Interviewer: The target is a DUF3630 family protein from unclassified Okeania, possibly just one domain of it: MTQQQIATSPGLLEQLQELLQHPDFGFDVEIEQLTGATIYTFDTERSNFDLILESQSAILMQYYFIPSPDGEIDYWDVEFKKAHQIESVQKFLDLIK

The starting antibody Fv, numbered sequentially along each chain, is: VH: QVQLQQPGTDLVKPGASVKLSCKASGYTFTRLFMHWVKQRPGQGLEWIGNIYPGNGDINQNEKFKNKATLTVDKSSSTAYMHLSSLTSEDSAVYYCAILGVRKSYWGQGTTLTVSS VL: DIVMTQSQKFMSTSVGDRVSVTCKASQNIYLYLAWYQQKPGQSPKALIYSTSVRYSGVPDRFTGSGSGTDFTLTISDVQSEDLTEYFCEQKFSEVRTFGGGTKLEIK

Modelled complex:
């Protein structure tokens, strides 16, 4: 799917924004505004994510947790795993499980 | 304390192969990507690829697809890079590294010399 | 691959000066850029991540700025130990790439 074809999915970016900001989303979201893009950062049980929303594209940056040397729950850093083009709300939900 | 131990030097002949090692300690080896980086004398850093020891996932620079093979031995917490068909262009320092977003750890590098 | 270009291989400066090292990406990498310092005979040391955030222990005189395709590492009040080499790296792609490096030299 090209950037142009992602844009033919009307309401996708609005649906993602609404989901991420909804009280029932279940994860704390930090928001950073860039010129022309918004980055939503959140942690799940297994991963750290940046969702990058532009006017015509959605990219999910997925990171592994780097666990503390002696900690079982905490982590001390993250490392980049993969970037995903997000073509649907369902793909987003499947990736963050 | 995180440490990445690499042999200091290796001298090989053209056309041979070499297997460079990187022994990790001070963290859970299977939980972090191990990266490999090439640096020729007086030149910049060139990312070769990485491997996730937990499941064997590899990302690799296409330039090195037929030159470098990345493997791990989980039982010894050691990452390996096999370089084949060596030429003088392969003479370089080779680093292993952990490249977290907020922290990085680098080996001291292995200086590989390919000389007839 | 995303090409990272540091257009100046060498820059001359003096202790106490302010100097800026530039890095340009061949495509939008948003804020996913890191800066490294490398002294002769040593492994690289991370300075800056996410364009502008200093790694732990990095002095305040190092500041990063930019976004998208154009990025800058600024060193204020240059010290003698800063007269060494600096590389940018993009962390936006699974295939990491480094800039070619910029060596700071005494004027």
């Amino acid at each position: 799917m090209t950037q142009q074809q992602i844009a033919t999915s009307p309401g996708l970016l609005e649906q993602l924004q609404e989901l991420l900001q909804h009280p029932d989303f279940g994860f704390d979201v930090e928001i950073e505004q860039l010129t022309g893009a918004t980055i939503y950062t959140f942690d799940t049980e297994r991963s750290n994510f940046d969702l990058i929303l532009e006017s015509q594209s959605a990219i999910l940056m997925q990171y592994y947790f780097i666990p503390s040397p002696d900690g079982e729950i905490d982590y001390w850093d993250v490392e980049f795993k993969k970037a995903h083009q997000i073509e649907s709300v369902q793909k987003f939900l499947d990736l963050i499980k | 304390q995180v440490q990445l131990q690499q042999p200091g030097t290796d001298l090989v002949k053209p056309g041979a192969s070499v297997k460079l090692s990187c022994k990790a300690s001070g963290y859970t080896f299977t939980r972090l990507f191990m990266h490999w980086v090439k640096q020729r004398p007086g030149q910049g850093l060139e990312w070769i690829g990485n491997i996730y020891p937990g499941n064997g996932d590899i990302n690799q620079n296409e330039k090195f697809k037929n030159k470098a093979t990345l493997t791990v031995d989980k039982s010894s917490s050691t990452a390996y890079m096999h370089l084949s068909s060596l030429t003088s262009e392969d003479s370089a320092v080779y680093y292993c590294a952990i490249l977290g977003v907020r922290k990085s750890y680098w080996g001291q590098g292995t200086t590989l010399t390919v000389s007839s | 691959d995303i090409v990272m270009t540091q257009s100046q291989k060498f820059m001359s400066t003096s202790v106490g000066d302010r100097v800026s090292v530039t890095c340009k990406a061949s495509q939008n990498i948003y804020l996913y850029l890191a800066w490294y310092q490398q002294k002769p005979g040593q492994s690289p040391k991370a300075l800056i991540y996410s364009t502008s955030v200093r790694y732990s222990g990095v002095p305040d005189r190092f500041t990063g700025s930019g976004s998208g395709t154009d990025f800058t590492l600024t060193i204020s009040d240059v010290q003698s130990e800063d007269l060494t080499e600096y590389f940018c790296e993009q962390k936006f792609s699974e295939v990491r790439t480094f800039g070619g490096g910029t060596k700071l030299e005494i004027k």

Designer: All structures and binding effects here are computed estimates that experiments would have to confirm.

Interviewer: The first trial makes heavy R31→F, heavy D57→E and light L31→K. Is predicted affinity enhanced?

Designer: Yes, enhanced, so this becomes the current lead. In CDR-L1, leucine lay against target L34 and I39; lysine keeps I39 and adds a salt bridge to E32. Heavy F31 rests on target P67 as arginine did, while the longer heavy E57 reaches a hydrogen bond with target Y64. Any of the three could contribute.

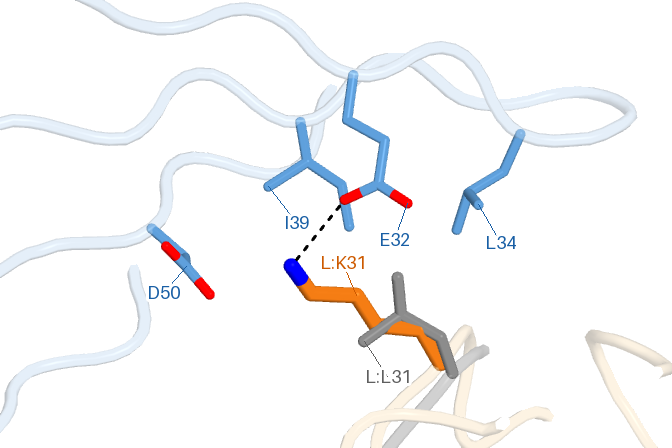
Light L31→K beside target E32, L34, I39 and D50, with the old side chain gray, the new one orange and target residues blue. Throughout, dashed lines are the polar contacts of just the one model drawn; the text counts only contacts that most of the models share.

Interviewer: With heavy G100→R, light K31→R and light F92→Y, does the modelled binder become less sticky?

Designer: Yes, far less sticky. Heavy R100 forms a salt bridge with target D74, light R31 pairs with target E32 and D50, and light Y92 stays on target M61. But the pose shifts, and heavy V2 and Y27 leave target W76. Extra salt bridges need not mean a better fit.

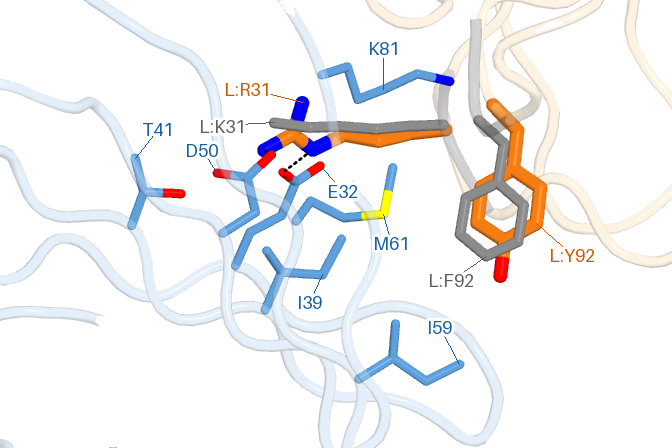
Light K31→R and F92→Y, with target E32, D50, M61 and K81.

Interviewer: Are heavy G100→K and K103→R likely to make it stickier?

Designer: No, likely less sticky. In CDR-H3, G100 only grazed the target, whereas K100 pairs with target D77. However, R103 loses the hold that K103 had on that aspartate, and target W76 again loses heavy V2 and Y27. The new lysine may be displacing a useful contact.

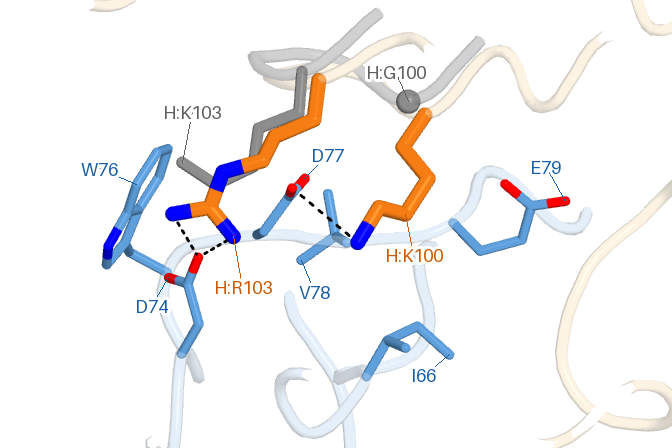
Heavy G100→K and K103→R near target W76 and D77.

Interviewer: Is the interaction likely to be reinforced by heavy F33→I, G100→N and K103→G?

Designer: No, likely left about as it is. Heavy N100 gains a hydrogen bond to target D77. Heavy G103 keeps only its backbone bond to D77, and heavy I33 retains target E79 but drops Y64. Gains and losses may cancel.

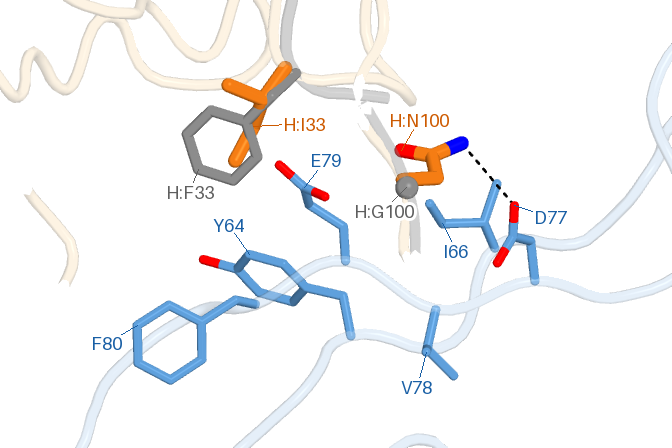
Heavy G100→N and F33→I, with target Y64, D77 and E79.

Interviewer: True or false: with heavy G100→L and K103→R, predicted binding falls below the current lead's.

Designer: False; it is predicted to bind better, and both mutations carry forward. Leucine fills space glycine left open, against target I66, D77 and E79, and R103 now forms salt bridges with target D74 and D77. This differs from the third trial only at heavy 100, so leucine suits that spot better than lysine, perhaps by leaving D77 to the arginine.

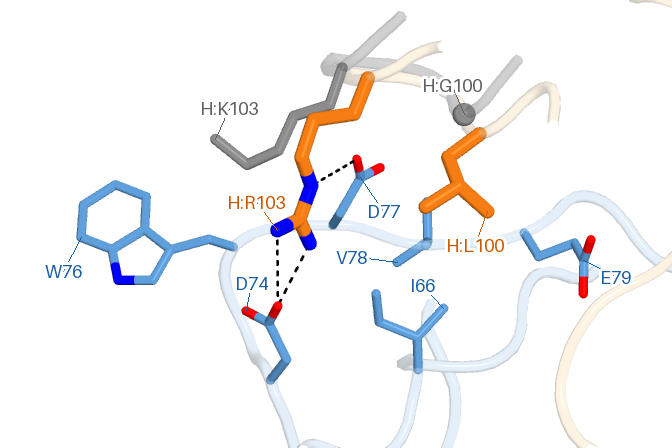
Heavy K103→R and G100→L among target I66, D74, D77 and E79.

Interviewer: Does the variant with heavy E57→V and light K31→A show enhanced predicted affinity?

Designer: No, diminished. In the current lead, heavy E57 in CDR-H2 pairs with target K81, and light K31 with target E32. Neither short, nonpolar replacement keeps a steady contact. Losing those charge pairs probably costs something, though their shares can't be separated.

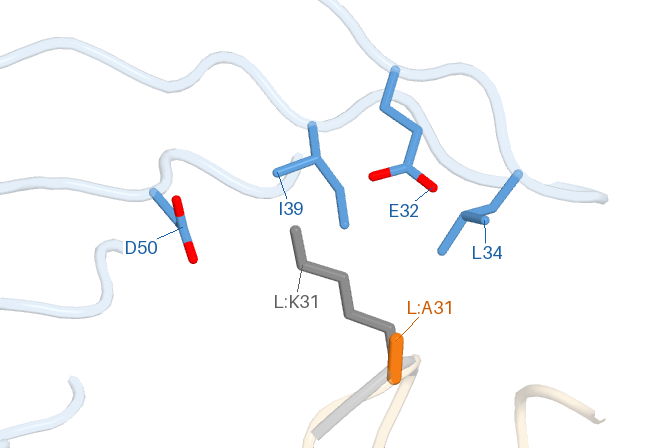
Light K31→A near target E32 and I39.

Interviewer: What about heavy R103→G with light K31→Y? Does stickiness drop in the model?

Designer: Yes, it drops. Glycine keeps the backbone bond to target D77 but gives up the salt bridges. Tyrosine covers target E32, L34 and I39 and hydrogen-bonds to D50, yet has no charge to offer E32. Broader coverage apparently doesn't make up for removing positive charges from this acidic surface.

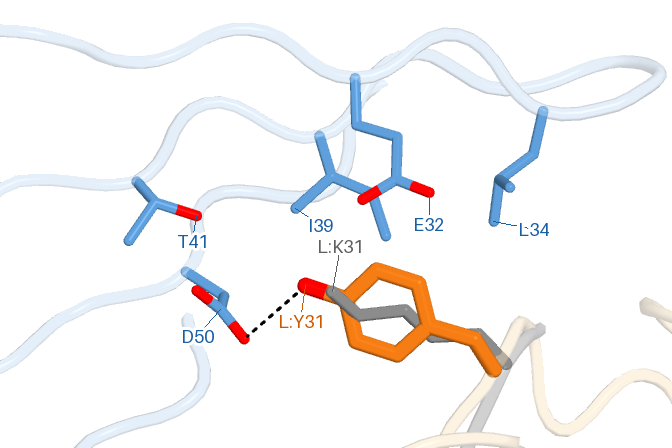
Light K31→Y, with target E32, L34, I39 and D50.

Interviewer: Are heavy L32→V and F33→D, both in CDR-H1, likely to make it stickier?

Designer: Yes, likely stickier, and this is the new current lead. Heavy D33 keeps the backbone bond to target E79 and adds a salt bridge to K81, which may offset sitting near E79's like charge. The smaller V32 merely brushes target I66, where leucine packed, while heavy V2 and Y27 return to target W76.

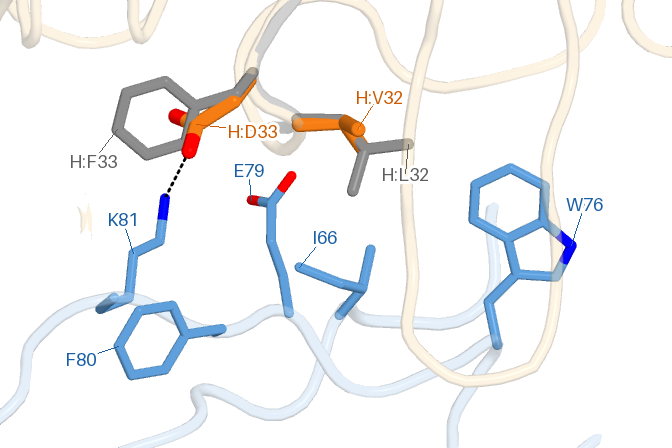
Heavy F33→D and L32→V beside target I66, W76, E79 and K81.

Interviewer: Would heavy D33→T, light Y32→S and light F92→W be expected to reinforce the interaction?

Designer: No, it is likely undermined badly. Light Y32 hydrogen-bonded to target D50 and lay across I52 and M61; serine loses all of that. Light W92 adds target I52 to phenylalanine's I59 and M61, and heavy T33 trades the salt bridge with target K81 for a hydrogen bond to E79. The missing tyrosine is one plausible cause.

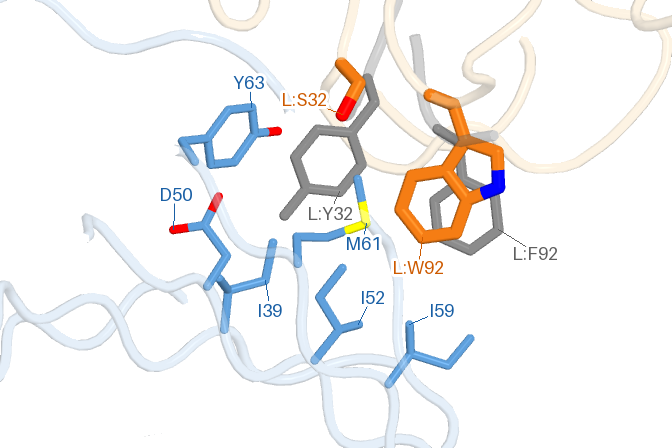
Light F92→W and Y32→S, with target D50, I52, I59 and M61.

Interviewer: True or false: with heavy R102→V, light Y32→I and light F92→V, it is no longer predicted to bind as well.

Designer: True, by a wide margin. Previously, heavy R102 bonded through its backbone to target D77, and both light-chain rings lay on target M61. This variant has no reliably predicted placement, so there are no new contacts to interpret.

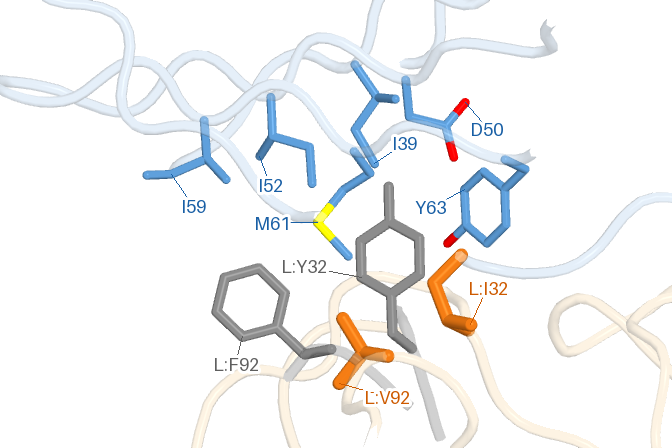
Light Y32→I and F92→V, with target D50, I52, I59 and M61.

Interviewer: Do heavy V101→S and R103→K enhance predicted affinity?

Designer: No, it is greatly diminished. Heavy V101 nestled against target Y63 and V78, with a backbone-to-backbone hydrogen bond to V78. The pose now shifts, serine lands on target Y75, and heavy K103 has no lasting contact. Earlier leads held their pose with K103, so I suspect the loss of valine's nonpolar anchor.

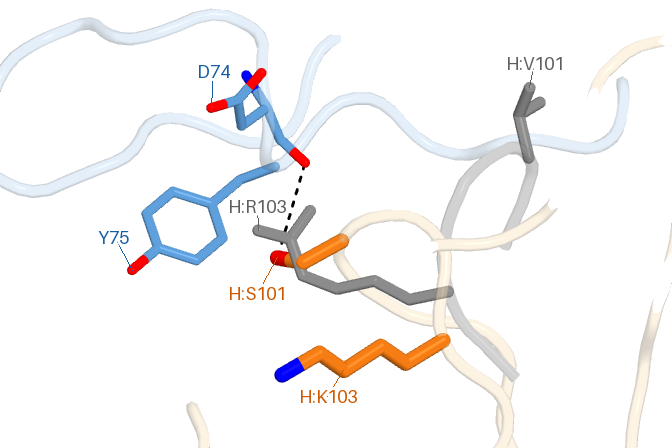
Heavy V101→S and R103→K near target D74 and Y75, with the old binder laid onto the new pose.

Interviewer: With heavy V32→L and light Y32→F, does the modelled binder become less sticky?

Designer: Yes, less sticky. Light F32 still covers target D50, I52 and M61 and adds I39, but has no hydroxyl to bond with D50. Heavy L32 regains target I66, while heavy V2, Y27 and L100 come off target W76. Either mutation could be responsible.

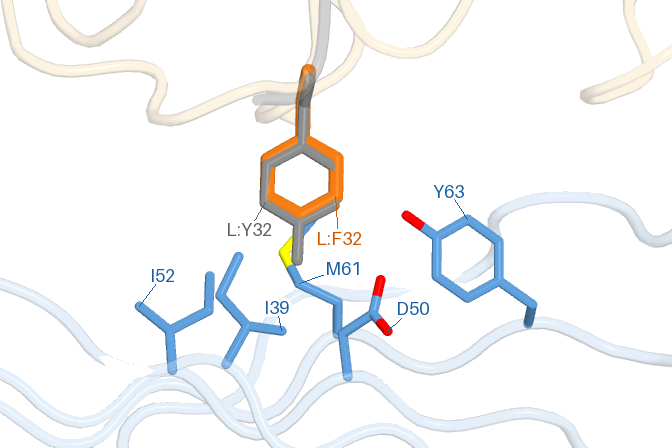
Light Y32→F among target I39, D50, I52 and M61.

Interviewer: Are heavy L100→W and light Y32→V likely to make it stickier?

Designer: No, likely far less sticky. Tryptophan keeps leucine's contacts and adds target I66 and a hydrogen bond to E79, but heavy Y27 and Y105 lose target W76. Light V32 abandons the tyrosine's patch and only skims target Y63. Every variant without a ring at light 32 has fared very poorly, although each had other mutations too.

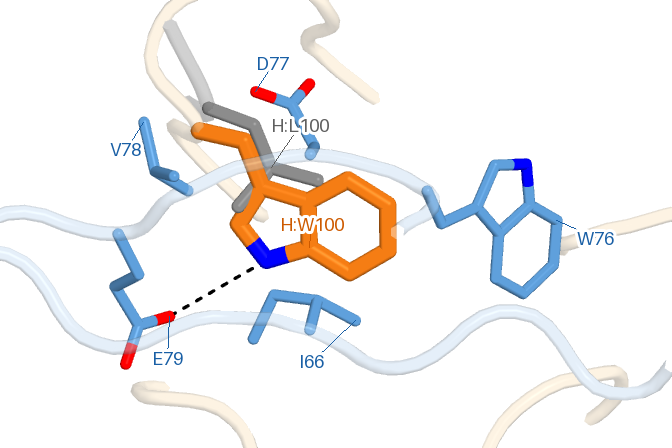
Heavy L100→W, with target I66, W76, D77 and E79.

Interviewer: Is the interaction likely to be reinforced by heavy Y27→F and light R96→N?

Designer: No, likely much as before, so the current lead stays. Heavy F27 rests on target W76 just as tyrosine did, suggesting the hydroxyl is dispensable here. Light R96, in CDR-L3, hardly reached target F80, so asparagine's lack of contact gives up little.

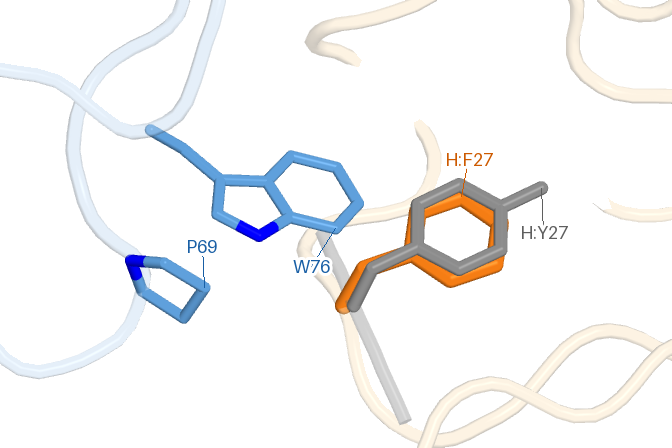
Heavy Y27→F near target P69 and W76.

Interviewer: True or false: heavy T28→A and Y52→K weaken predicted binding.

Designer: False; it is predicted to bind about as well, and neither is kept. Heavy T28 only grazed target P69, and alanine makes no steady contact. Heavy 52 swaps a faint touch on target K81 for one on E79. The salt bridge from heavy D33 to target K81 also disappears, so it may not be essential.

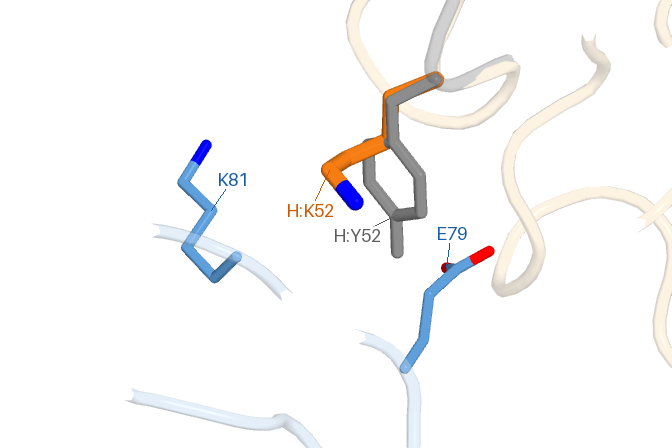
Heavy Y52→K near target E79 and K81.

Interviewer: Which design comes out best overall?

Designer: The eighth trial's, with heavy R31→F, L32→V, F33→D, D57→E, G100→L and K103→R, plus light L31→K. It has a confidently modelled interface and is predicted to bind far better than the start: VH: QVQLQQPGTDLVKPGASVKLSCKASGYTFTFVDMHWVKQRPGQGLEWIGNIYPGNGEINQNEKFKNKATLTVDKSSSTAYMHLSSLTSEDSAVYYCAILLVRRSYWGQGTTLTVSS VL: DIVMTQSQKFMSTSVGDRVSVTCKASQNIYKYLAWYQQKPGQSPKALIYSTSVRYSGVPDRFTGSGSGTDFTLTISDVQSEDLTEYFCEQKFSEVRTFGGGTKLEIK

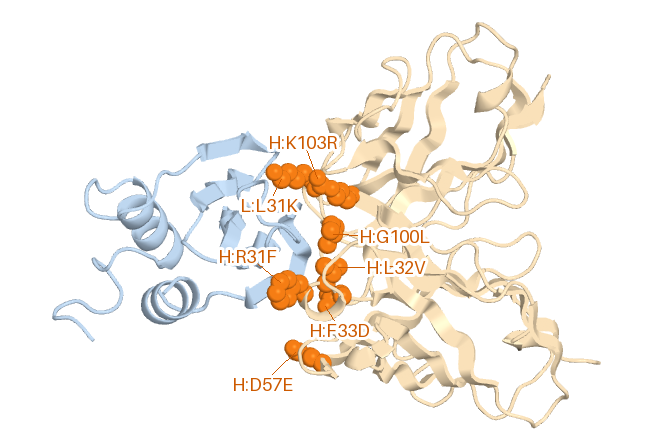
The final complex, with the target pale blue, the binder pale orange and side chains that differ from the start as orange spheres.

Interviewer: What does this target want from a binder?

Designer: The predictions favor a CDR-H3 lying along the target strand from W76 to E79, with leucine at heavy 100, valine at 101 anchoring on target Y63 and V78, and arginine at 103 pairing with target D77. Heavy V2, I98, Y105 and an aromatic residue at 27 gather around target W76, and the small V32 with acidic D33 suits the region near target E79 and K81.

On the light chain, they favor lysine at 31 for target E32, tyrosine at 32 for target D50, I52 and M61, and phenylalanine at 92 for target I59 and M61. Light Y30 and E94, never varied, add contacts around target E54 and K82.

Since mutations came in groups, the cautions are inferences: avoid a positive charge at heavy 100, a small polar residue at heavy 101, removing the ring or hydroxyl at light 32, and stripping away charge pairs. Contacts gained in one place often fail to pay for an anchor lost in another.